# Substitutions in a minibinder against the UPF0102 protein EH223_20450

A phenylalanine sits between two methionines at the very start of the target chain, on a loop leading into a helix. This greasy tip and the helix behind it form most of the site on EH223_20450, a bacterial UPF0102 protein, that our 87-residue minibinder addresses. All the complexes here are models, and every binding outcome is predicted from them rather than measured.

Target sequence: MFMSTFSKRVTGEQGEAAAARFLHTAGYKILARNYCTRDGEIDIIARHEDTLVFVEVKSTRTNTFGDPHTWVDERKQRRLGCAAEKYLLDNAIENVDCRFDVITVDFSRRPPHIEHTQDAFWLEE

Starting binder: SLEETFDAVLEAYSLLYDTAQEIDALIEQIPDEASEAFIKFKKKATKYGEDQLAFAKNPPEEVDLAKAREDRREFLDELREIVAAAN

Structure prediction before any mutation:
Amino acid sequence: MFMSTFSKRVTGEQGEAAAARFLHTAGYKILARNYCTRDGEIDIIARHEDTLVFVEVKSTRTNTFGDPHTWVDERKQRRLGCAAEKYLLDNAIENVDCRFDVITVDFSRRPPHIEHTQDAFWLEE
Amino acid sequence: SLEETFDAVLEAYSLLYDTAQEIDALIEQIPDEASEAFIKFKKKATKYGEDQLAFAKNPPEEVDLAKAREDRREFLDELREIVAAAN
Repeated sequence: MFMSTFSKRVTGEQGEAAAARFLHTAGYKILARNYCTRDGEIDIIARHEDTLVFVEVKSTRTNTFGDPHTWVDERKQRRLGCAAEKYLLDNAIENVDCRFDVITVDFSRRPPHIEHTQDAFWLEE
Repeated sequence: SLEETFDAVLEAYSLLYDTAQEIDALIEQIPDEASEAFIKFKKKATKYGEDQLAFAKNPPEEVDLAKAREDRREFLDELREIVAAAN
């Protein structure tokens, strides 16, 4: 399909933007978007009250979401952890509660459906 | 309200995606990829894809859905004219 590369990129960007606006409306403060490091990347970094929240965004047009734990495999979890550690180091952040969340954006529904799974996975520290 | 603005932006995203799917259906109706019609269509579709990505990266705080639907209709009509001229 001619438009498929654009559609995949746009779906990813639209999903991230929708997730960021969803979090803002829910009282989160967005600290960074598309935080990239040598060893991994994080879609959204936000703060909610006293918790630093690292967010992975998943978007779909086919409503094929499963268990959030199956959406972020062990390799991806490790890459997210590496990027989170670098964020903490680069910003001299200590003694803060951290959490890894998943936001799914289902564009197959009308209106599009957003689901926020807090504390979606745990990383060994 | 913020909730209404948020829903309007999400609906705009759905319209953009639907338009991309219609573009893919239309380009299939131009059989000669070397034709002037195909080249013109592809150029317009590529620009649309670039504009769609720009919108996704920096969506406006408010969206006029009626205008968005009108712009979509007009754009698709332009593409349909190119297809018609090629057949």

At the outset, the binder's first helix runs from Phe6, against target Ala18 and Arg21, to Asp24, which hydrogen-bonds to the backbone of target Phe2 and Met3. Its second helix covers target Phe2, Phe6, Arg9, Val10 and Glu13. Each design is built on the best one so far, the baseline, and compared with it. Substitutions always refer to the binder.

## F6I+Y17D

F6I+Y17D weakens predicted affinity for the target. In the baseline, binder Phe6 rests against target Ala18 and Arg21, and binder Tyr17 against target Ser7 and Arg61. With both rings gone, the model cannot place the binder reliably. Lost aromatic surface is a plausible cause, but neither substitution can be singled out, and both are dropped.

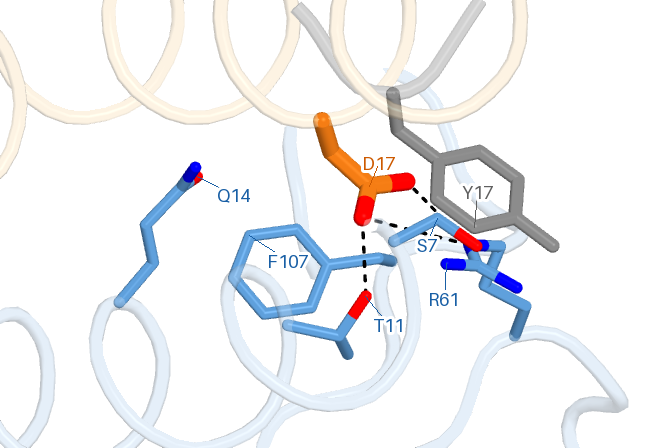
Y17D near target Ser7, Gln14 and Arg61, with the old side chain in gray, the new one in orange and target residues in blue. Here and below, any dashes link polar atoms that lie close in one sampled model; the text counts only contacts that most of the models share.

## E50D

For E50D, the predicted call is reduced binding. Glu50, on the binder's second helix, lies against target Phe6. Aspartate keeps the charge with one methylene less, yet this design has no dependable pose, so there are no new contacts to explain the loss. Glu50 stays for now.

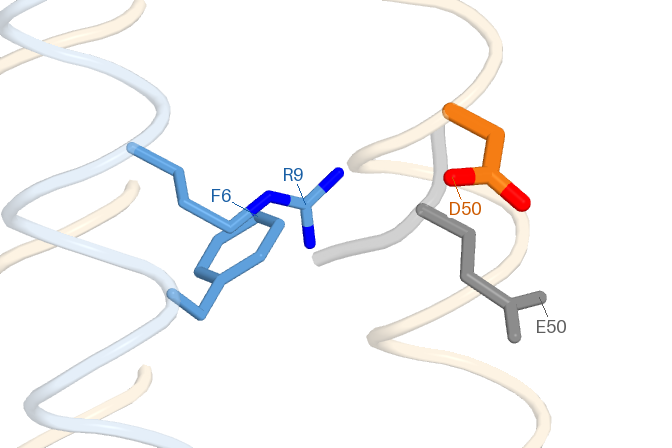
E50D beside target Phe6 and Arg9.

## S14D

Predicted binding rises sharply with S14D. Ser14, on the binder's first helix, only grazes target Arg110, whereas aspartate forms salt bridges with both Arg61 and Arg110. Placing a carboxylate between two positive groups probably accounts for the gain. Binder Tyr13 also picks up target Val10, while binder Phe6 leaves target Ala18. This design becomes the baseline.

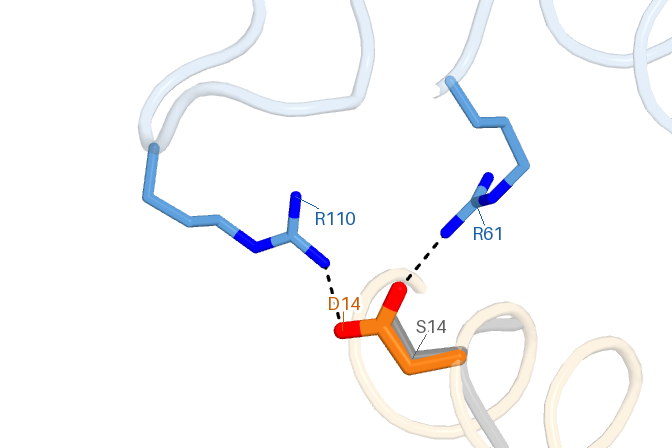
S14D with target Arg61 and Arg110, the old binder overlaid on the new pose.

## Y48F

The prediction places Y48F about level with the baseline. Tyr48, on the binder's second helix, brushes target Met3, and phenylalanine settles more fully against it. Meanwhile binder Leu53 loses touch with target Phe6, so the small changes may cancel. We keep Tyr48.

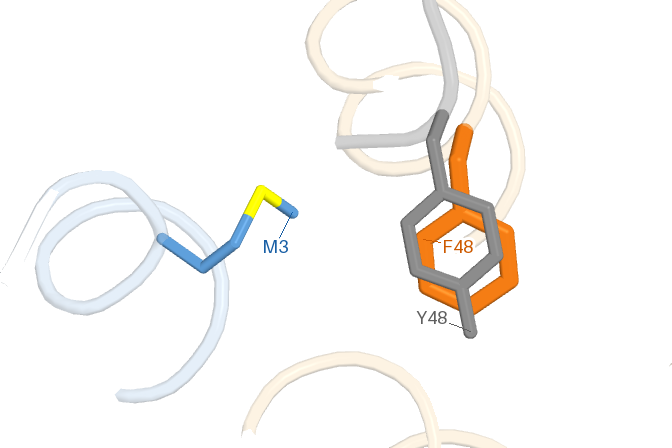
Y48F next to target Met3.

## E50D+A56K

According to the model, E50D+A56K likely enhances binding by a wide margin. Binder Ala56 touches target Val10 and Glu13; lysine gives up Val10 but makes a salt bridge with Glu13. Position 50 only skims target Phe6, before and after.

The pose also shifts. Binder Leu2 and Phe6 reach target His24, and that phenylalanine also meets target Ala20. In exchange, binder Leu10, Leu53 and Lys57 lose contact with target Pro112, Val10 and Glu13, respectively. The new charge pair is an attractive explanation, especially as E50D alone fared worse on an earlier baseline, but A56K is never tested alone. Both substitutions are carried forward.

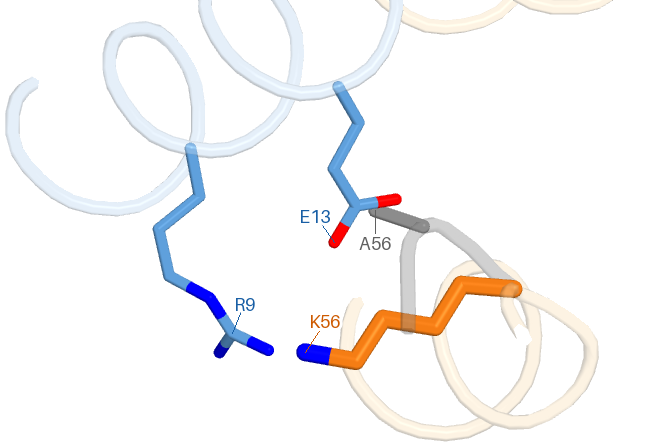
A56K with target Arg9 and Glu13, the old binder overlaid on the new pose.

## P59H

The P59H design is predicted to be a better binder than the baseline. Position 59 lies in a binder loop, and neither proline nor histidine holds a lasting contact with the target. Elsewhere, binder Asp50 gains a salt bridge with target Arg9 and binder Leu53 reaches target Glu13, while binder Leu10 loses its packing and backbone hydrogen bond with target Gln14. Removing the proline may let the second helix settle differently, though the contacts do not establish that. His59 joins the baseline.

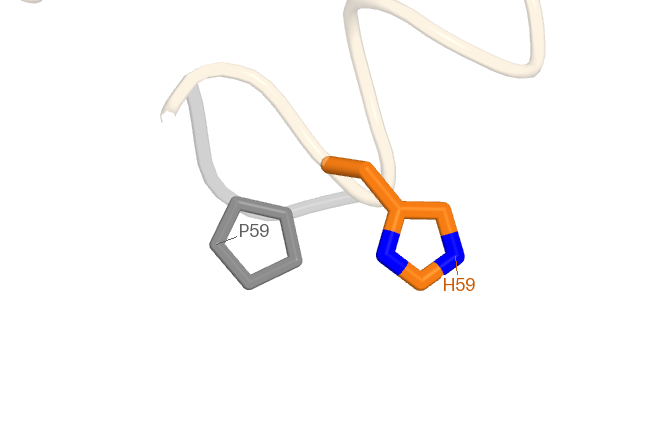
P59H, with the old binder overlaid on the new pose and no target residue near enough to draw.

## D14S

Going back to serine with D14S leaves predicted affinity essentially as it is. In the current pose, binder Asp14 hydrogen-bonds to target Gln14 and no longer bridges the two arginines. Serine makes only glancing contact with Gln14, and binder Leu10 regains its packing there. The aspartate's earlier value therefore seems tied to the earlier pose. With nothing gained by reverting, Asp14 remains.

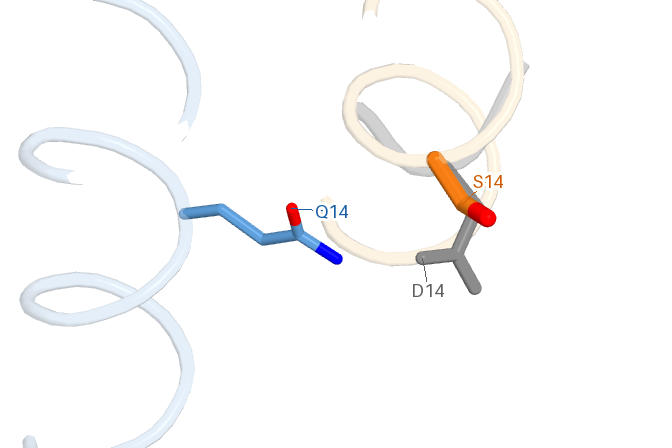
D14S beside target Gln14.

## Y17W+L53H

Y17W+L53H makes no appreciable difference to predicted binding. Tryptophan at binder position 17 keeps the tyrosine's contacts with target Ser7 and Arg61. Binder Leu53 spans target Phe6, Arg9, Val10 and Glu13, whereas histidine leans on Arg9 and hydrogen-bonds to Glu13. That polar bond may compensate for the lost hydrophobic contact. Neither substitution is adopted.

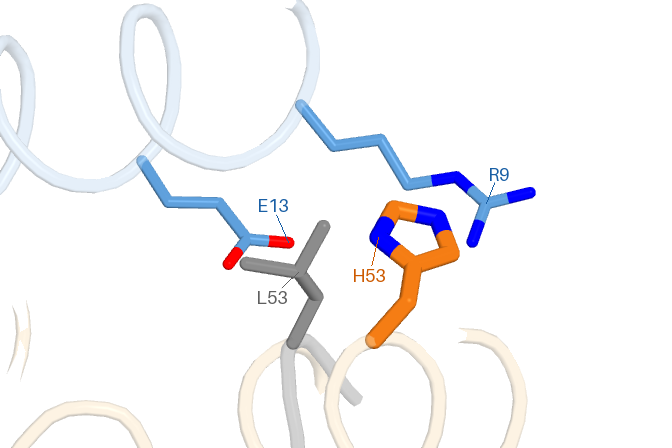
L53H with target Arg9 and Glu13, the old binder overlaid on the new pose.

## L10D+G49I

With L10D+G49I, predicted binding drops. Binder Leu10 covers target Ala17, Ala18 and Arg21, and aspartate trades this for a salt bridge with Arg21. On the second helix, isoleucine fills out position 49 against target Phe6, Arg9 and Val10, where glycine hardly reached Phe6.

The pose moves, and despite new contacts from binder Tyr13, Ala20 and Ile23, binder Leu2 and Phe6 lose target His24, and the latter also loses target Ala20. Either a charge beside the alanines or added bulk at position 49 could be responsible. The baseline stands.

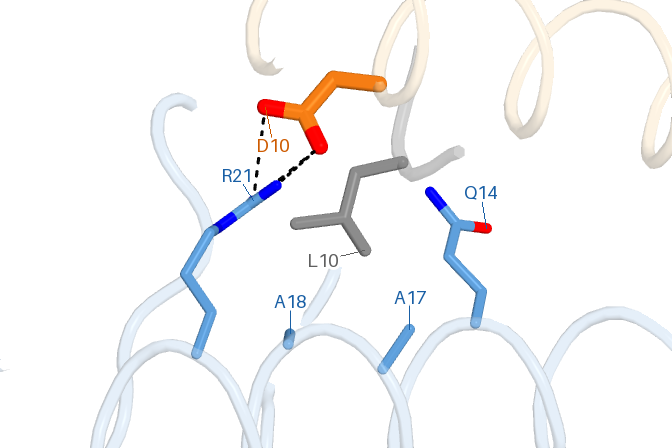
L10D among target Gln14, Ala17, Ala18 and Arg21.

## D24W

D24W is predicted to fall far below the baseline. Binder Asp24 nestles against target Met1 and Met3 and hydrogen-bonds to the backbone of Phe2 and Met3. A small carboxylate suits the exposed amides at the start of a chain, and a bulky indole cannot accept those bonds. The model finds no convincing pose for this design, consistent with the loss of an anchor. Asp24 is retained.

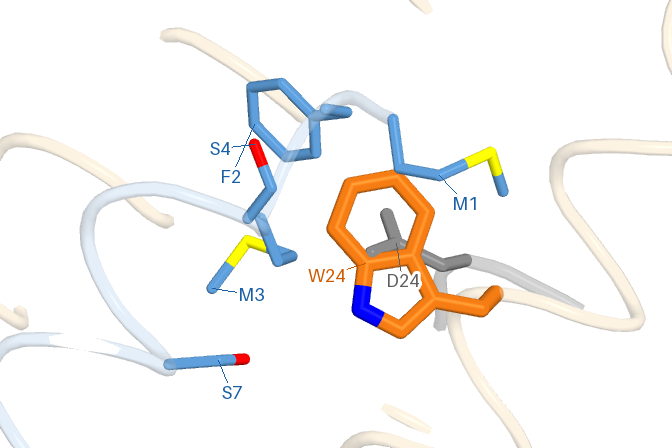
D24W near target Met1, Phe2 and Met3, the variant overlaid on the earlier design's pose.

## Y17W

On its own, Y17W likely has no effect on binding, the model says. The larger ring on the binder's first helix still meets target Ser7 and Arg61 and now reaches Val10 too. Either aromatic apparently serves here, and the extra surface buys nothing evident, so Tyr17 stays.

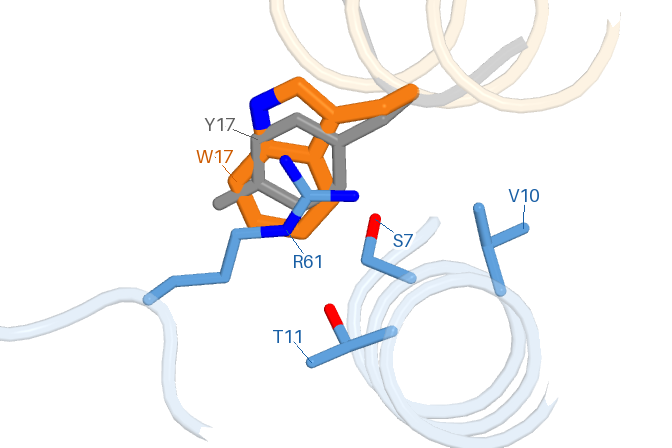
Y17W with target Ser7, Val10, Thr11 and Arg61.

## L16W+D24L

The L16W+D24L design is a far worse predicted binder than the baseline. Binder Leu16 sits against target Phe6 and Val10, but tryptophan finds no stable partner. Leucine at position 24 keeps only target Met3, giving up Met1 and the backbone hydrogen bonds. Binder Ala20 also loses target Met3, and binder Ile23 loses target Phe2.

The grip on the target's N-terminus appears to loosen, which fits D24W, although Trp16 may share the blame. Both substitutions are discarded.

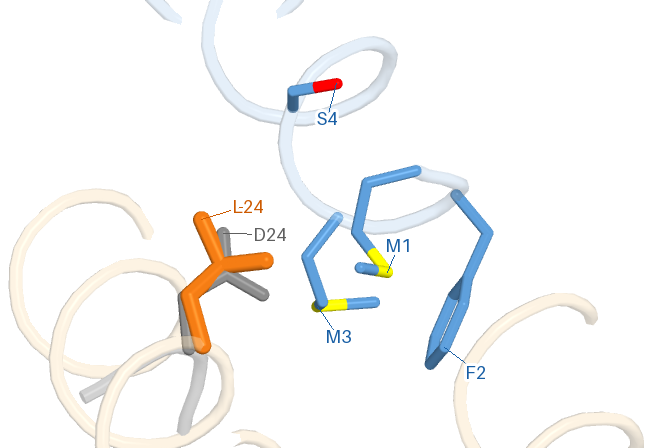
D24L beside target Met1, Phe2, Met3 and Ser4.

## F6Y+L53N

F6Y+L53N lowers predicted affinity. Tyrosine at binder position 6 preserves the contacts with target Ala20, Arg21 and His24. Asparagine at position 53 only skirts target Phe6, Arg9, Val10 and Glu13, all of which leucine engages, and binder Tyr13 loses its hydrogen bond to target Glu13. The thinner packing at 53 is the more visible suspect, but the added hydroxyl at 6 is not cleared. Neither is kept.

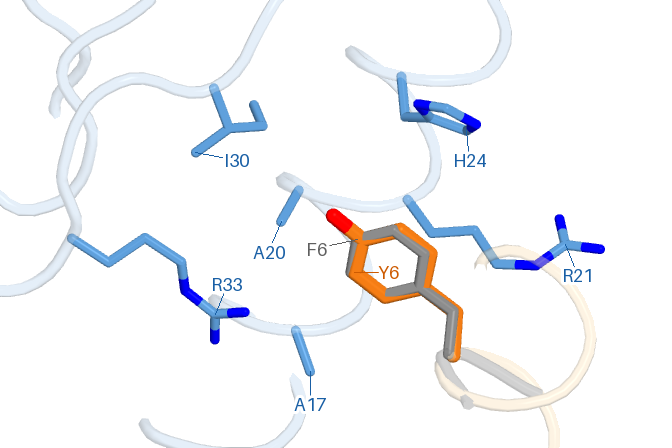
F6Y near target Ala20, Arg21 and His24.

## Y17W+K57H

For Y17W+K57H, the call is no real change in predicted binding. Binder Trp17 again lies along target Ser7 and Arg61. On the second helix, Lys57 forms a salt bridge with target Glu13, while histidine instead touches target Asn34. Since Y17W is neutral alone, this salt bridge looks replaceable. The baseline is unchanged.

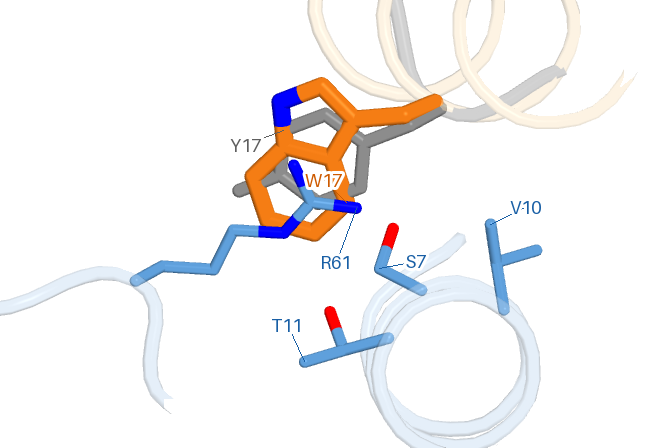
Y17W alongside target Ser7, Val10, Thr11 and Arg61.

## L53I

Predicted binding stays about level with L53I. Isoleucine keeps leucine's contacts with target Phe6, Arg9 and Glu13 but misses Val10. Binder Leu10 recovers its packing and backbone hydrogen bond with target Gln14, and binder Lys57 lies closer along target Glu13, while binder Tyr13 loses its hydrogen bond to that glutamate. A similar hydrophobic side chain seems to do the same job, and Leu53 remains.

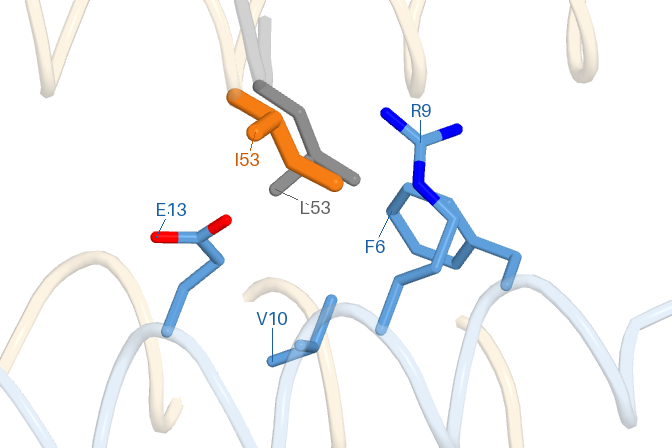
L53I with target Phe6, Arg9, Val10 and Glu13.

## F6R

F6R ranks below the baseline in the prediction. Binder Phe6 lies across target Ala20, Arg21 and His24. Arginine keeps the last two and hydrogen-bonds to His24, but abandons Ala20; binder Leu10 also gains a backbone hydrogen bond with target Gln14. The new bonds presumably do not make up for losing the ring and bringing a positive charge beside Arg21. Phe6 stays.

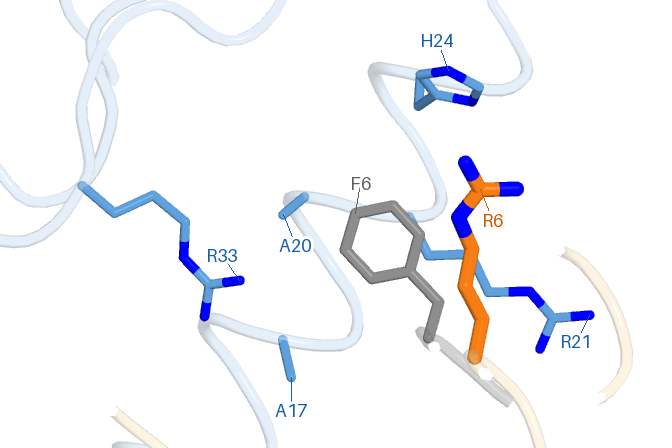
F6R near target Ala20, Arg21 and His24.

## The resulting design and what the target wants

The best design carries S14D+E50D+A56K+P59H. It is predicted to bind far better than the starting binder, with a confidently modeled interface.

Final binder: SLEETFDAVLEAYDLLYDTAQEIDALIEQIPDEASEAFIKFKKKATKYGDDQLAFKKNHPEEVDLAKAREDRREFLDELREIVAAAN

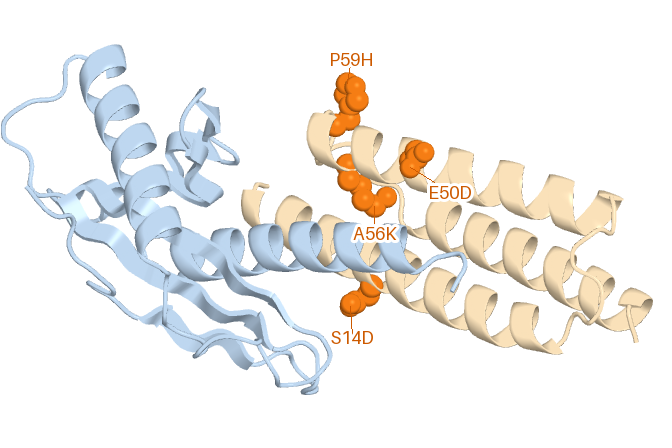
The final complex, with the target in pale blue, the binder in pale orange and the side chains that differ from the start as orange spheres.

The predictions favor a small hydrogen-bond acceptor, Asp24, against the backbone of target Phe2 and Met3. Both designs that put a hydrophobic residue there fare far worse. Around it, binder Ala20, Ile23, Ile27, Lys42 and Ala45 enclose those two target side chains, though these positions are never varied. Further along, the favored designs keep binder Leu16 over target Phe6 and Val10, Leu10 over target Ala17 and Ala18, and Phe6 across target Ala20, Arg21 and His24. Position 17 takes tyrosine or tryptophan, and position 53 takes leucine or isoleucine, or histidine with its bond to target Glu13.

Complementary charges complete the modeled interface: binder Asp7 with target Arg21, Asp50 with target Arg9, and Lys57 with target Glu13. Their value depends on the pose. Asp14 and Lys56 each arrive with salt bridges and a large predicted gain, yet neither shows those bridges in the final complex.

The predictions argue against arginine at binder position 6 and against giving up Asp24. More tentatively, because each came in a pair, they disfavor aspartate at 10 or 17, asparagine at 53, and extra bulk at 16 or 49.